The target was the HTH luxR-type domain-containing protein from Bacteroidota, and the binder was a 72-residue minibinder.

Target sequence: MYTGRYWVHLNMHHIPFSAPSVIVFNQRELMILNMIAEGLTNKEIGEKVFSSKRTVDSIRISMLRKSKSRNTAALIACSFRLGILT

Starting binder sequence: SDVEDLIEALKRIASSSNGPDKALRIVEDFFDEIESSDDDDDDDDDDEDELQAAAVKLITKYFKKIFASRSS

Structure prediction before any mutation:
Amino acid sequence: MYTGRYWVHLNMHHIPFSAPSVIVFNQRELMILNMIAEGLTNKEIGEKVFSSKRTVDSIRISMLRKSKSRNTAALIACSFRLGILT
Amino acid sequence: SDVEDLIEALKRIASSSNGPDKALRIVEDFFDEIESSDDDDDDDDDDEDELQAAAVKLITKYFKKIFASRSS
Repeated sequence: MYTGRYWVHLNMHHIPFSAPSVIVFNQRELMILNMIAEGLTNKEIGEKVFSSKRTVDSIRISMLRKSKSRNTAALIACSFRLGILT
Repeated sequence: SDVEDLIEALKRIASSSNGPDKALRIVEDFFDEIESSDDDDDDDDDDEDELQAAAVKLITKYFKKIFASRSS
């Protein structure tokens, strides 16, 4: 048994902005993504963002998970496909 | 140089039909082999980090060329 709020909300949110198709990277992730695309290592990126290379790698893994990419190459390709990288 | 050989092979596939999608899958499979290697996940970050960065740089150049031509 569901209320009318659930029913109306489901219909309104059924619009396929669908979360799986939309990837949202925060500002830190976008900065790191651009540096990855330029060929910087995790160590070099960490120096620029004042974080350890392990922290940078953790953020890279977070981006992989968000984009459903199995590896960094797929992340870059997905980013170009979506227009995040140009 | 092994990464450069991969990029050359991808260039040939990309010029055929369905090129970008096929090239992407081949790159994903190749990197999946490298990054998830049978050795274990306790790898030396410095060496693998440099190899990965070099590969990403070359692949990024390739994708810029492909997607730039599509945008115009």

Every effect on binding reported here comes from a computed score of the modelled interface, and the structures are likewise models; nothing was measured.

The first step combined valine 27 to isoleucine with lysine 64 to glutamate. In the starting design, Val27, on the binder's helix 2, lay against the target's Ala73, and Lys64, on helix 3, lay against the target's Phe80. There is reason to expect that the pair makes binding to the target neither stronger nor weaker, so the starting design remained the reference. Glu64 still covered Phe80, while Ile27 almost lost Ala73, which the binder's Ile59 now reached. The aliphatic part of either side chain at 64 can probably cover the phenylalanine.

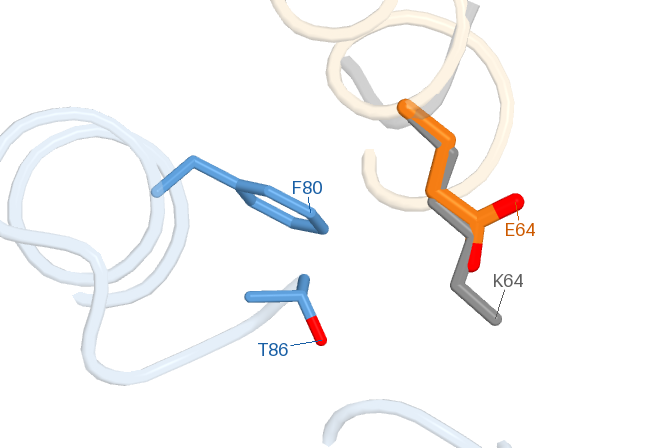
Lysine 64 to glutamate, with the old side chain in gray, the new one in orange and the target's Phe80 and Thr86 in blue. Each close-up shows one of several predicted models, with close polar atoms joined by dashes; the discussion ignores those that don't recur across predictions.

Next came aspartate 45 to proline with threonine 60 to valine. Asp45, in the loop before helix 3, made only marginal contact with the target's Lys53. Thr60, on helix 3, touched the target's Ala37 and Phe80 and hydrogen-bonded to the backbone of Ala37. In terms of binding the target, the two substitutions presumably make the binder on par with the reference, and neither was carried forward. Val60 kept both contacts but lost the hydrogen bond, as a side chain without a polar group must; its nonpolar contact may have compensated.

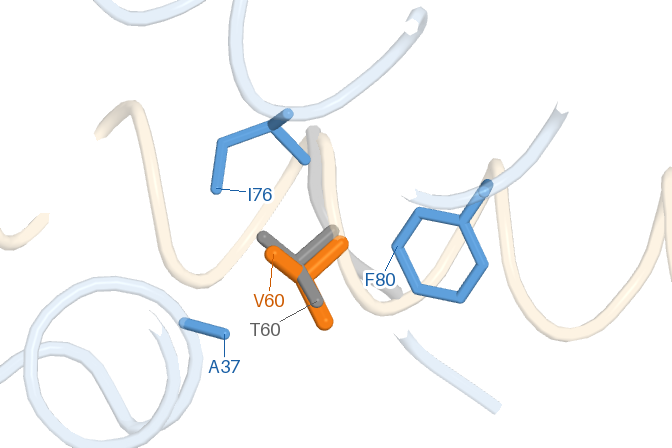
Threonine 60 to valine, shown with the target's Ala37, Ile76 and Phe80.

The third step paired phenylalanine 31 to methionine with glutamine 52 to arginine. Phe31, on helix 2, rested on the target's Asn71 and Ala73; Gln52, on helix 3, hydrogen-bonded to the target's Thr72. The binder with both substitutions should bind the target more avidly than the starting design, and it became the reference. Met31 kept its contacts and added Thr72. Arg52 formed a salt bridge with the target's Asp57 and lay along Arg60 and Thr72, despite the like charge of Arg60. The new charge pairing probably helped, but the two contributions were not separated.

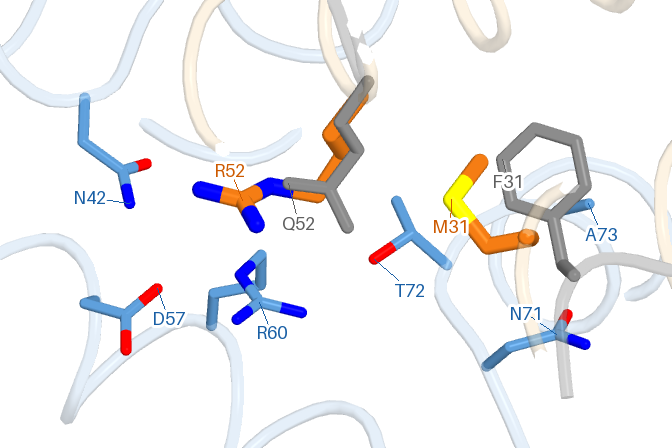
Phenylalanine 31 to methionine and glutamine 52 to arginine, shown with the target's Asn42, Asp57, Arg60, Asn71, Thr72 and Ala73.

Glutamate 28 to asparagine was then combined with arginine 52 to tyrosine. Glu28, on helix 2, held the target's Asn71 through a hydrogen bond from its own backbone, and Arg52 made the contacts just described. Against the target, the double variant is predicted to perform worse than the reference, which was kept. Asn28 retained the backbone hydrogen bond. Tyr52 hydrogen-bonded to Arg60 and Thr72, but, being uncharged, it could not replace the salt bridge with Asp57, a likely part of the loss.

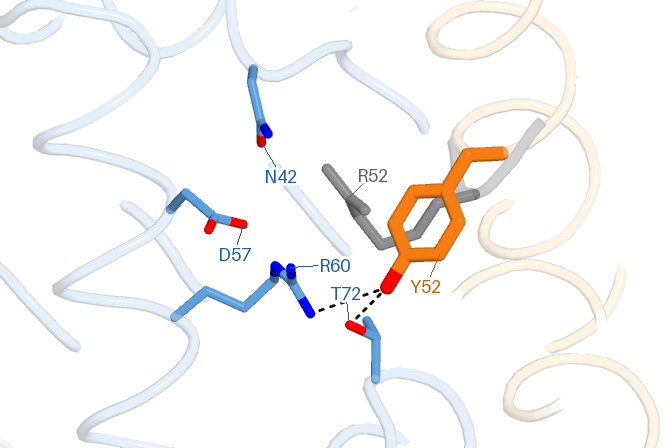
Arginine 52 to tyrosine, shown with the target's Asn42, Asp57, Arg60 and Thr72.

Aspartate 46 to glutamate was tested alone. Asp46, at the start of helix 3, formed a salt bridge with the target's Lys53. Introduced into the binder, the substitution gives a predicted affinity that is conserved, and the reference stayed as it was. Glu46 paired with the target's Lys43 instead. The same negative charge on a longer side chain apparently found an equivalent partner.

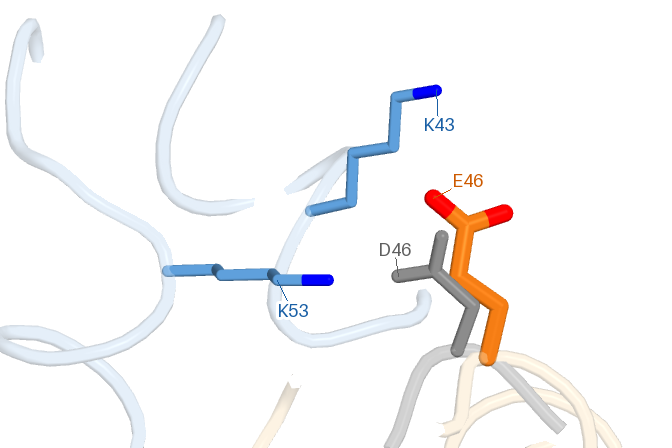
Aspartate 46 to glutamate, shown with the target's Lys43 and Lys53.

The following step joined lysine 64 to tryptophan with phenylalanine 67 to tyrosine. Lys64 and Phe67, the latter in the loop after helix 3, both lay against the target's Phe80. The double variant looks, by prediction, like neither a better nor a worse binder than the reference, and it was set aside. Trp64 stayed on Phe80, while Tyr67 moved to the target's Arg81. Keeping an aromatic side chain at 67 may explain the tolerance.

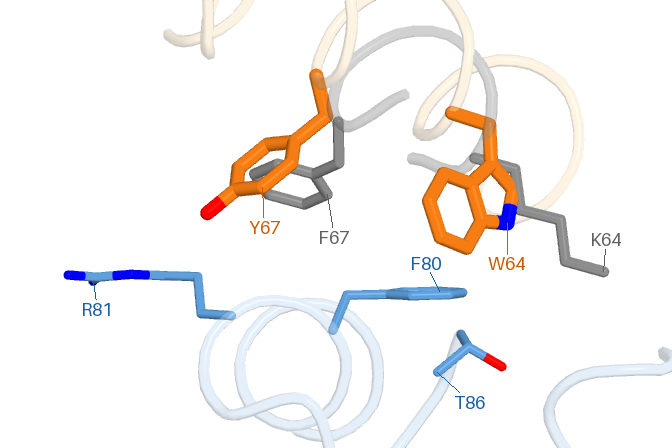
Lysine 64 to tryptophan and phenylalanine 67 to tyrosine, shown with the target's Phe80, Arg81 and Thr86.

Aspartate 49 to tyrosine was another single substitution. Asp49, on helix 3, touched the target's Thr41 and Asn42 and hydrogen-bonded to the backbone of Asn42 and Lys43. There is reason to expect that this change makes binding to the target weaker, so Asp49 was retained. Tyr49 kept only a marginal contact with Thr41 and none of the hydrogen bonds. The bulkier aromatic ring probably could not take the place of the small, charged acceptor.

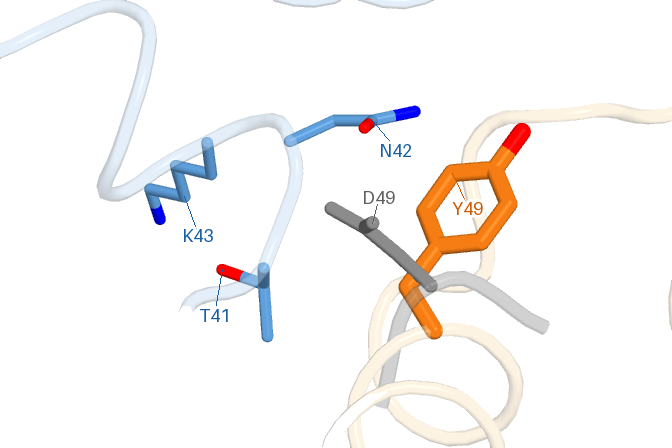
Aspartate 49 to tyrosine, shown with the target's Thr41, Asn42 and Lys43.

The next step changed valine 56 to serine and isoleucine 59 to leucine, both on helix 3. Val56 touched the target's Ile36, Ala37, Thr72 and Ile76; Ile59 touched Ile76. In terms of binding the target, the pair presumably makes the binder superior to the reference, and both substitutions were carried forward. Ser56 kept only Ile36, whereas Leu59 reached Ala73 as well as Ile76. The broader nonpolar contact of Leu59 may have outweighed the losses at 56, although the two were not tested apart.

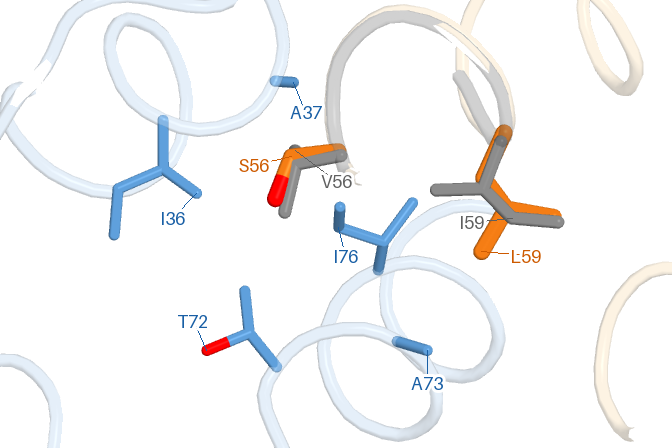
Valine 56 to serine and isoleucine 59 to leucine, shown with the target's Ile36, Ala37, Thr72, Ala73 and Ile76.

Glutamate 28 to threonine was then introduced with arginine 52 to tryptophan. In the new reference, Glu28 touched the target's Arg70 and Asn71, with a salt bridge to Arg70 and a backbone hydrogen bond to Asn71; Arg52 still paired with Asp57. The binder with both substitutions should bind the target less avidly than the reference, which was kept. Trp52 gained contacts with Ile36, Thr41, Asn42 and Ile45 and stayed at Thr72, but the salt bridges from positions 28 and 52 were gone. Lost charge pairing probably outweighed the added contact.

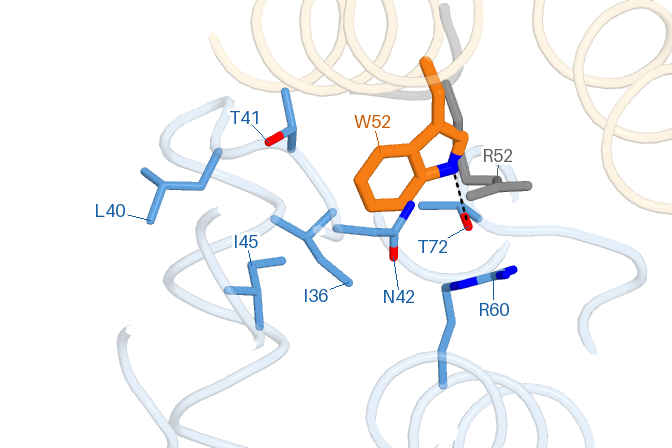
Arginine 52 to tryptophan, shown with the target's Ile36, Leu40, Thr41, Asn42, Ile45, Arg60 and Thr72.

Aspartate 32 to proline followed. Asp32, on helix 2, formed a salt bridge with the target's Arg70 and a hydrogen bond with Asn71. Against the target, the proline variant is predicted to perform far worse than the reference, and it was dropped. Pro32 made no lasting contact, and the salt bridge from the binder's Asp29 to Arg70 disappeared too. Proline lacks the acid's charge and fits poorly within a helix, so either property could be responsible.

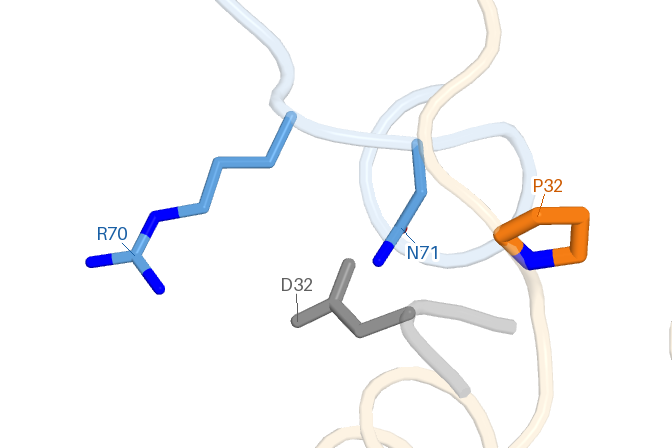
Aspartate 32 to proline, shown with the target's Arg70 and Asn71.

Leucine 24 to serine altered another helix 2 residue, one that lay against the target's Ala73 and Ala77. Introduced into the binder, it gives a predicted affinity that is greatly improved, and Ser24 was carried forward. Ser24 itself touched nothing on the target. Elsewhere, the binder's Glu35 regained Asn71 and Thr72, while Glu28 lost its salt bridge with Arg70. The contacts do not account for so large a gain.

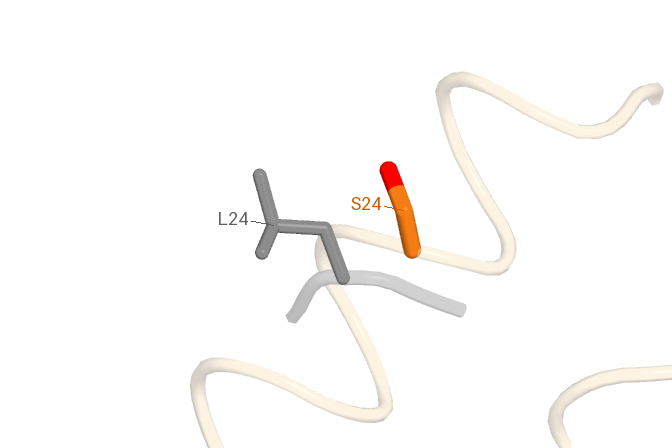
Leucine 24 to serine, with the old binder laid onto the new pose and no target residue close enough to be drawn.

Aspartate 32 to serine was next combined with arginine 70 to alanine. Asp32 still held the target's Arg70 and Asn71; the binder's own Arg70, in the loop near its C-terminus, had no steady contact with the target. The double variant looks, by prediction, like a far worse binder than the reference, which was unchanged. Ser32 kept the hydrogen bond to Asn71 but, being neutral, lost the salt bridge. Glu35 also lost its contacts with Asn71 and Thr72.

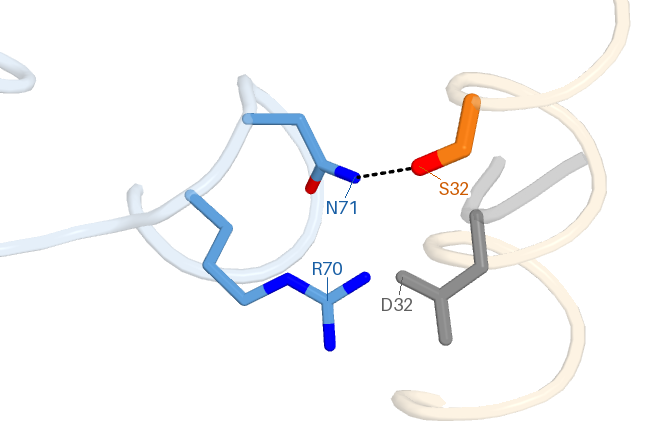
Aspartate 32 to serine, shown with the target's Arg70 and Asn71.

Arginine 70 to alanine was then tested alone, again at a binder residue without a steady target contact. There is reason to expect that it makes binding to the target much weaker, and Arg70 was kept. Ala70 touched nothing either, though Glu35 lost Asn71 and its hydrogen bond to the backbone of Thr72, and Phe63 lost Ile76. This substitution was therefore damaging without any change at 32, but its own contacts do not show why.

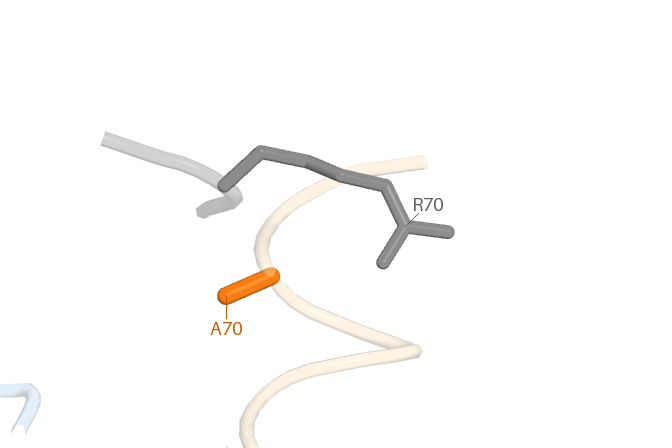
Arginine 70 to alanine, with the old binder laid onto the new pose and no target residue close enough to be drawn.

Aspartate 46 to serine was paired with alanine 53 to glycine, both on helix 3. Asp46 held the target's Lys53 by a salt bridge, and Ala53 rested on Gly39 and Thr41. In terms of binding the target, the pair presumably makes the binder far inferior to the reference, and it was rejected. Ser46 made no steady contact, and Gly53 only grazed Gly39. Loss of charge at 46 and of the methyl group at 53 may both have contributed.

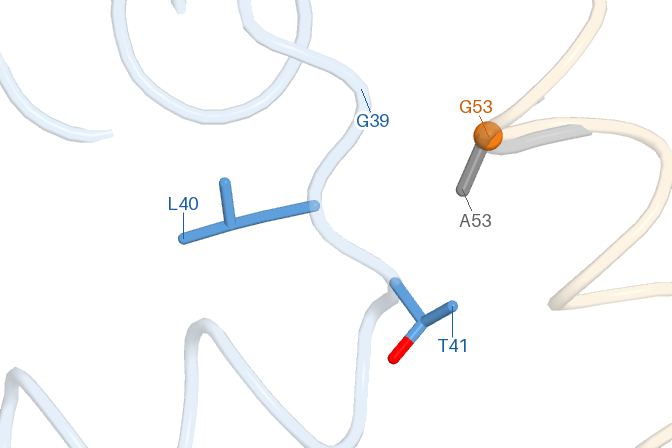
Alanine 53 to glycine, shown with the target's Gly39, Leu40 and Thr41.

Aspartate 32 to serine returned, this time with lysine 64 to arginine. Asp32 bridged to the target's Arg70 and bonded to Asn71, and Lys64 lay on Phe80. The binder with both substitutions should bind the target far less avidly than the reference, which stood. Arg64 kept Phe80 and gained a salt bridge with Glu38 and a hydrogen bond to the backbone of Thr86. Ser32 again kept only the bond to Asn71, so the missing negative charge is a plausible cause.

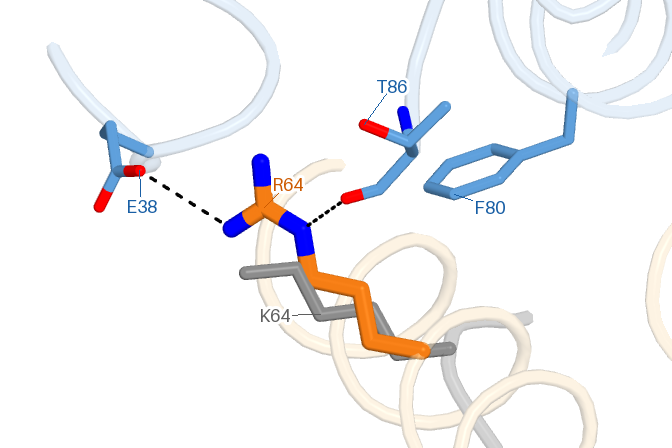
Lysine 64 to arginine, shown with the target's Glu38, Phe80 and Thr86.

Phenylalanine 63 to isoleucine changed a helix 3 residue that touched the target's Ile76, Ala77 and Phe80. Against the target, the isoleucine variant is predicted to perform far worse than the reference, so Phe63 stayed. Ile63 kept Ala77 and Phe80 but lost Ile76. The smaller, non-aromatic side chain probably filled this nonpolar site less well.

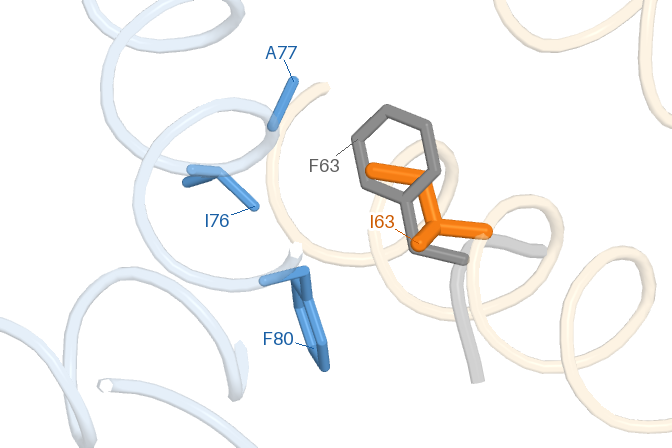
Phenylalanine 63 to isoleucine, shown with the target's Ile76, Ala77 and Phe80.

Final binder sequence: SDVEDLIEALKRIASSSNGPDKASRIVEDFMDEIESSDDDDDDDDDDEDELRAAASKLLTKYFKKIFASRSS

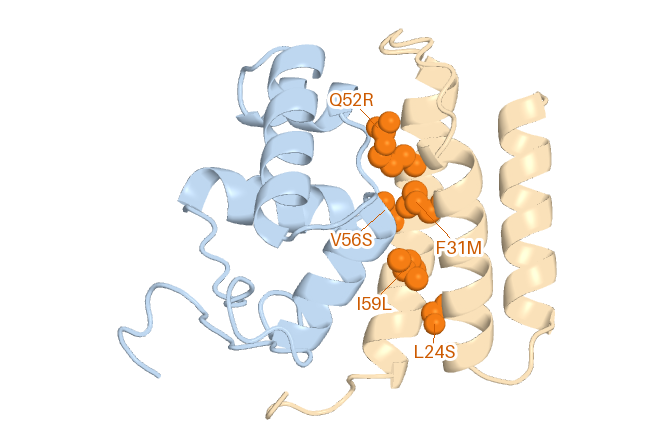
The whole final complex, with the target in pale blue, the binder in pale orange and the side chains that differ from the start as orange spheres.

The best design was thus the one reached with leucine 24 to serine, which also carried Met31, Arg52, Ser56 and Leu59. It is predicted to bind far better than the starting design.

The predictions favor a binder that sets acidic side chains against the target's basic residues and nonpolar ones against Ala73, Ile76, Ala77 and Phe80. Position 32 wants aspartate, facing Arg70 and Asn71; proline there was costly, and serine appeared only in losing pairs. Position 49 wants aspartate rather than tyrosine. Position 46 accepts aspartate or glutamate, near Lys53 and Lys43, whereas serine failed alongside a change at 53. Position 63 wants phenylalanine, not isoleucine.

Position 52 seems to favor arginine over tyrosine or tryptophan, though every test there included a second substitution, and its salt bridge with Asp57 was absent from the final model. Leucine at 59 with serine at 56 was favorable as a pair. Position 64 looks tolerant, since glutamate and tryptophan did no net harm in their pairs. Serine at 24 and arginine at 70 are both strongly favored without touching the target, a reminder that contacts alone do not explain every prediction. The main things to avoid are losing negative charge near the target's Arg70, placing bulk at 49 and trimming the aromatic side chain at 63.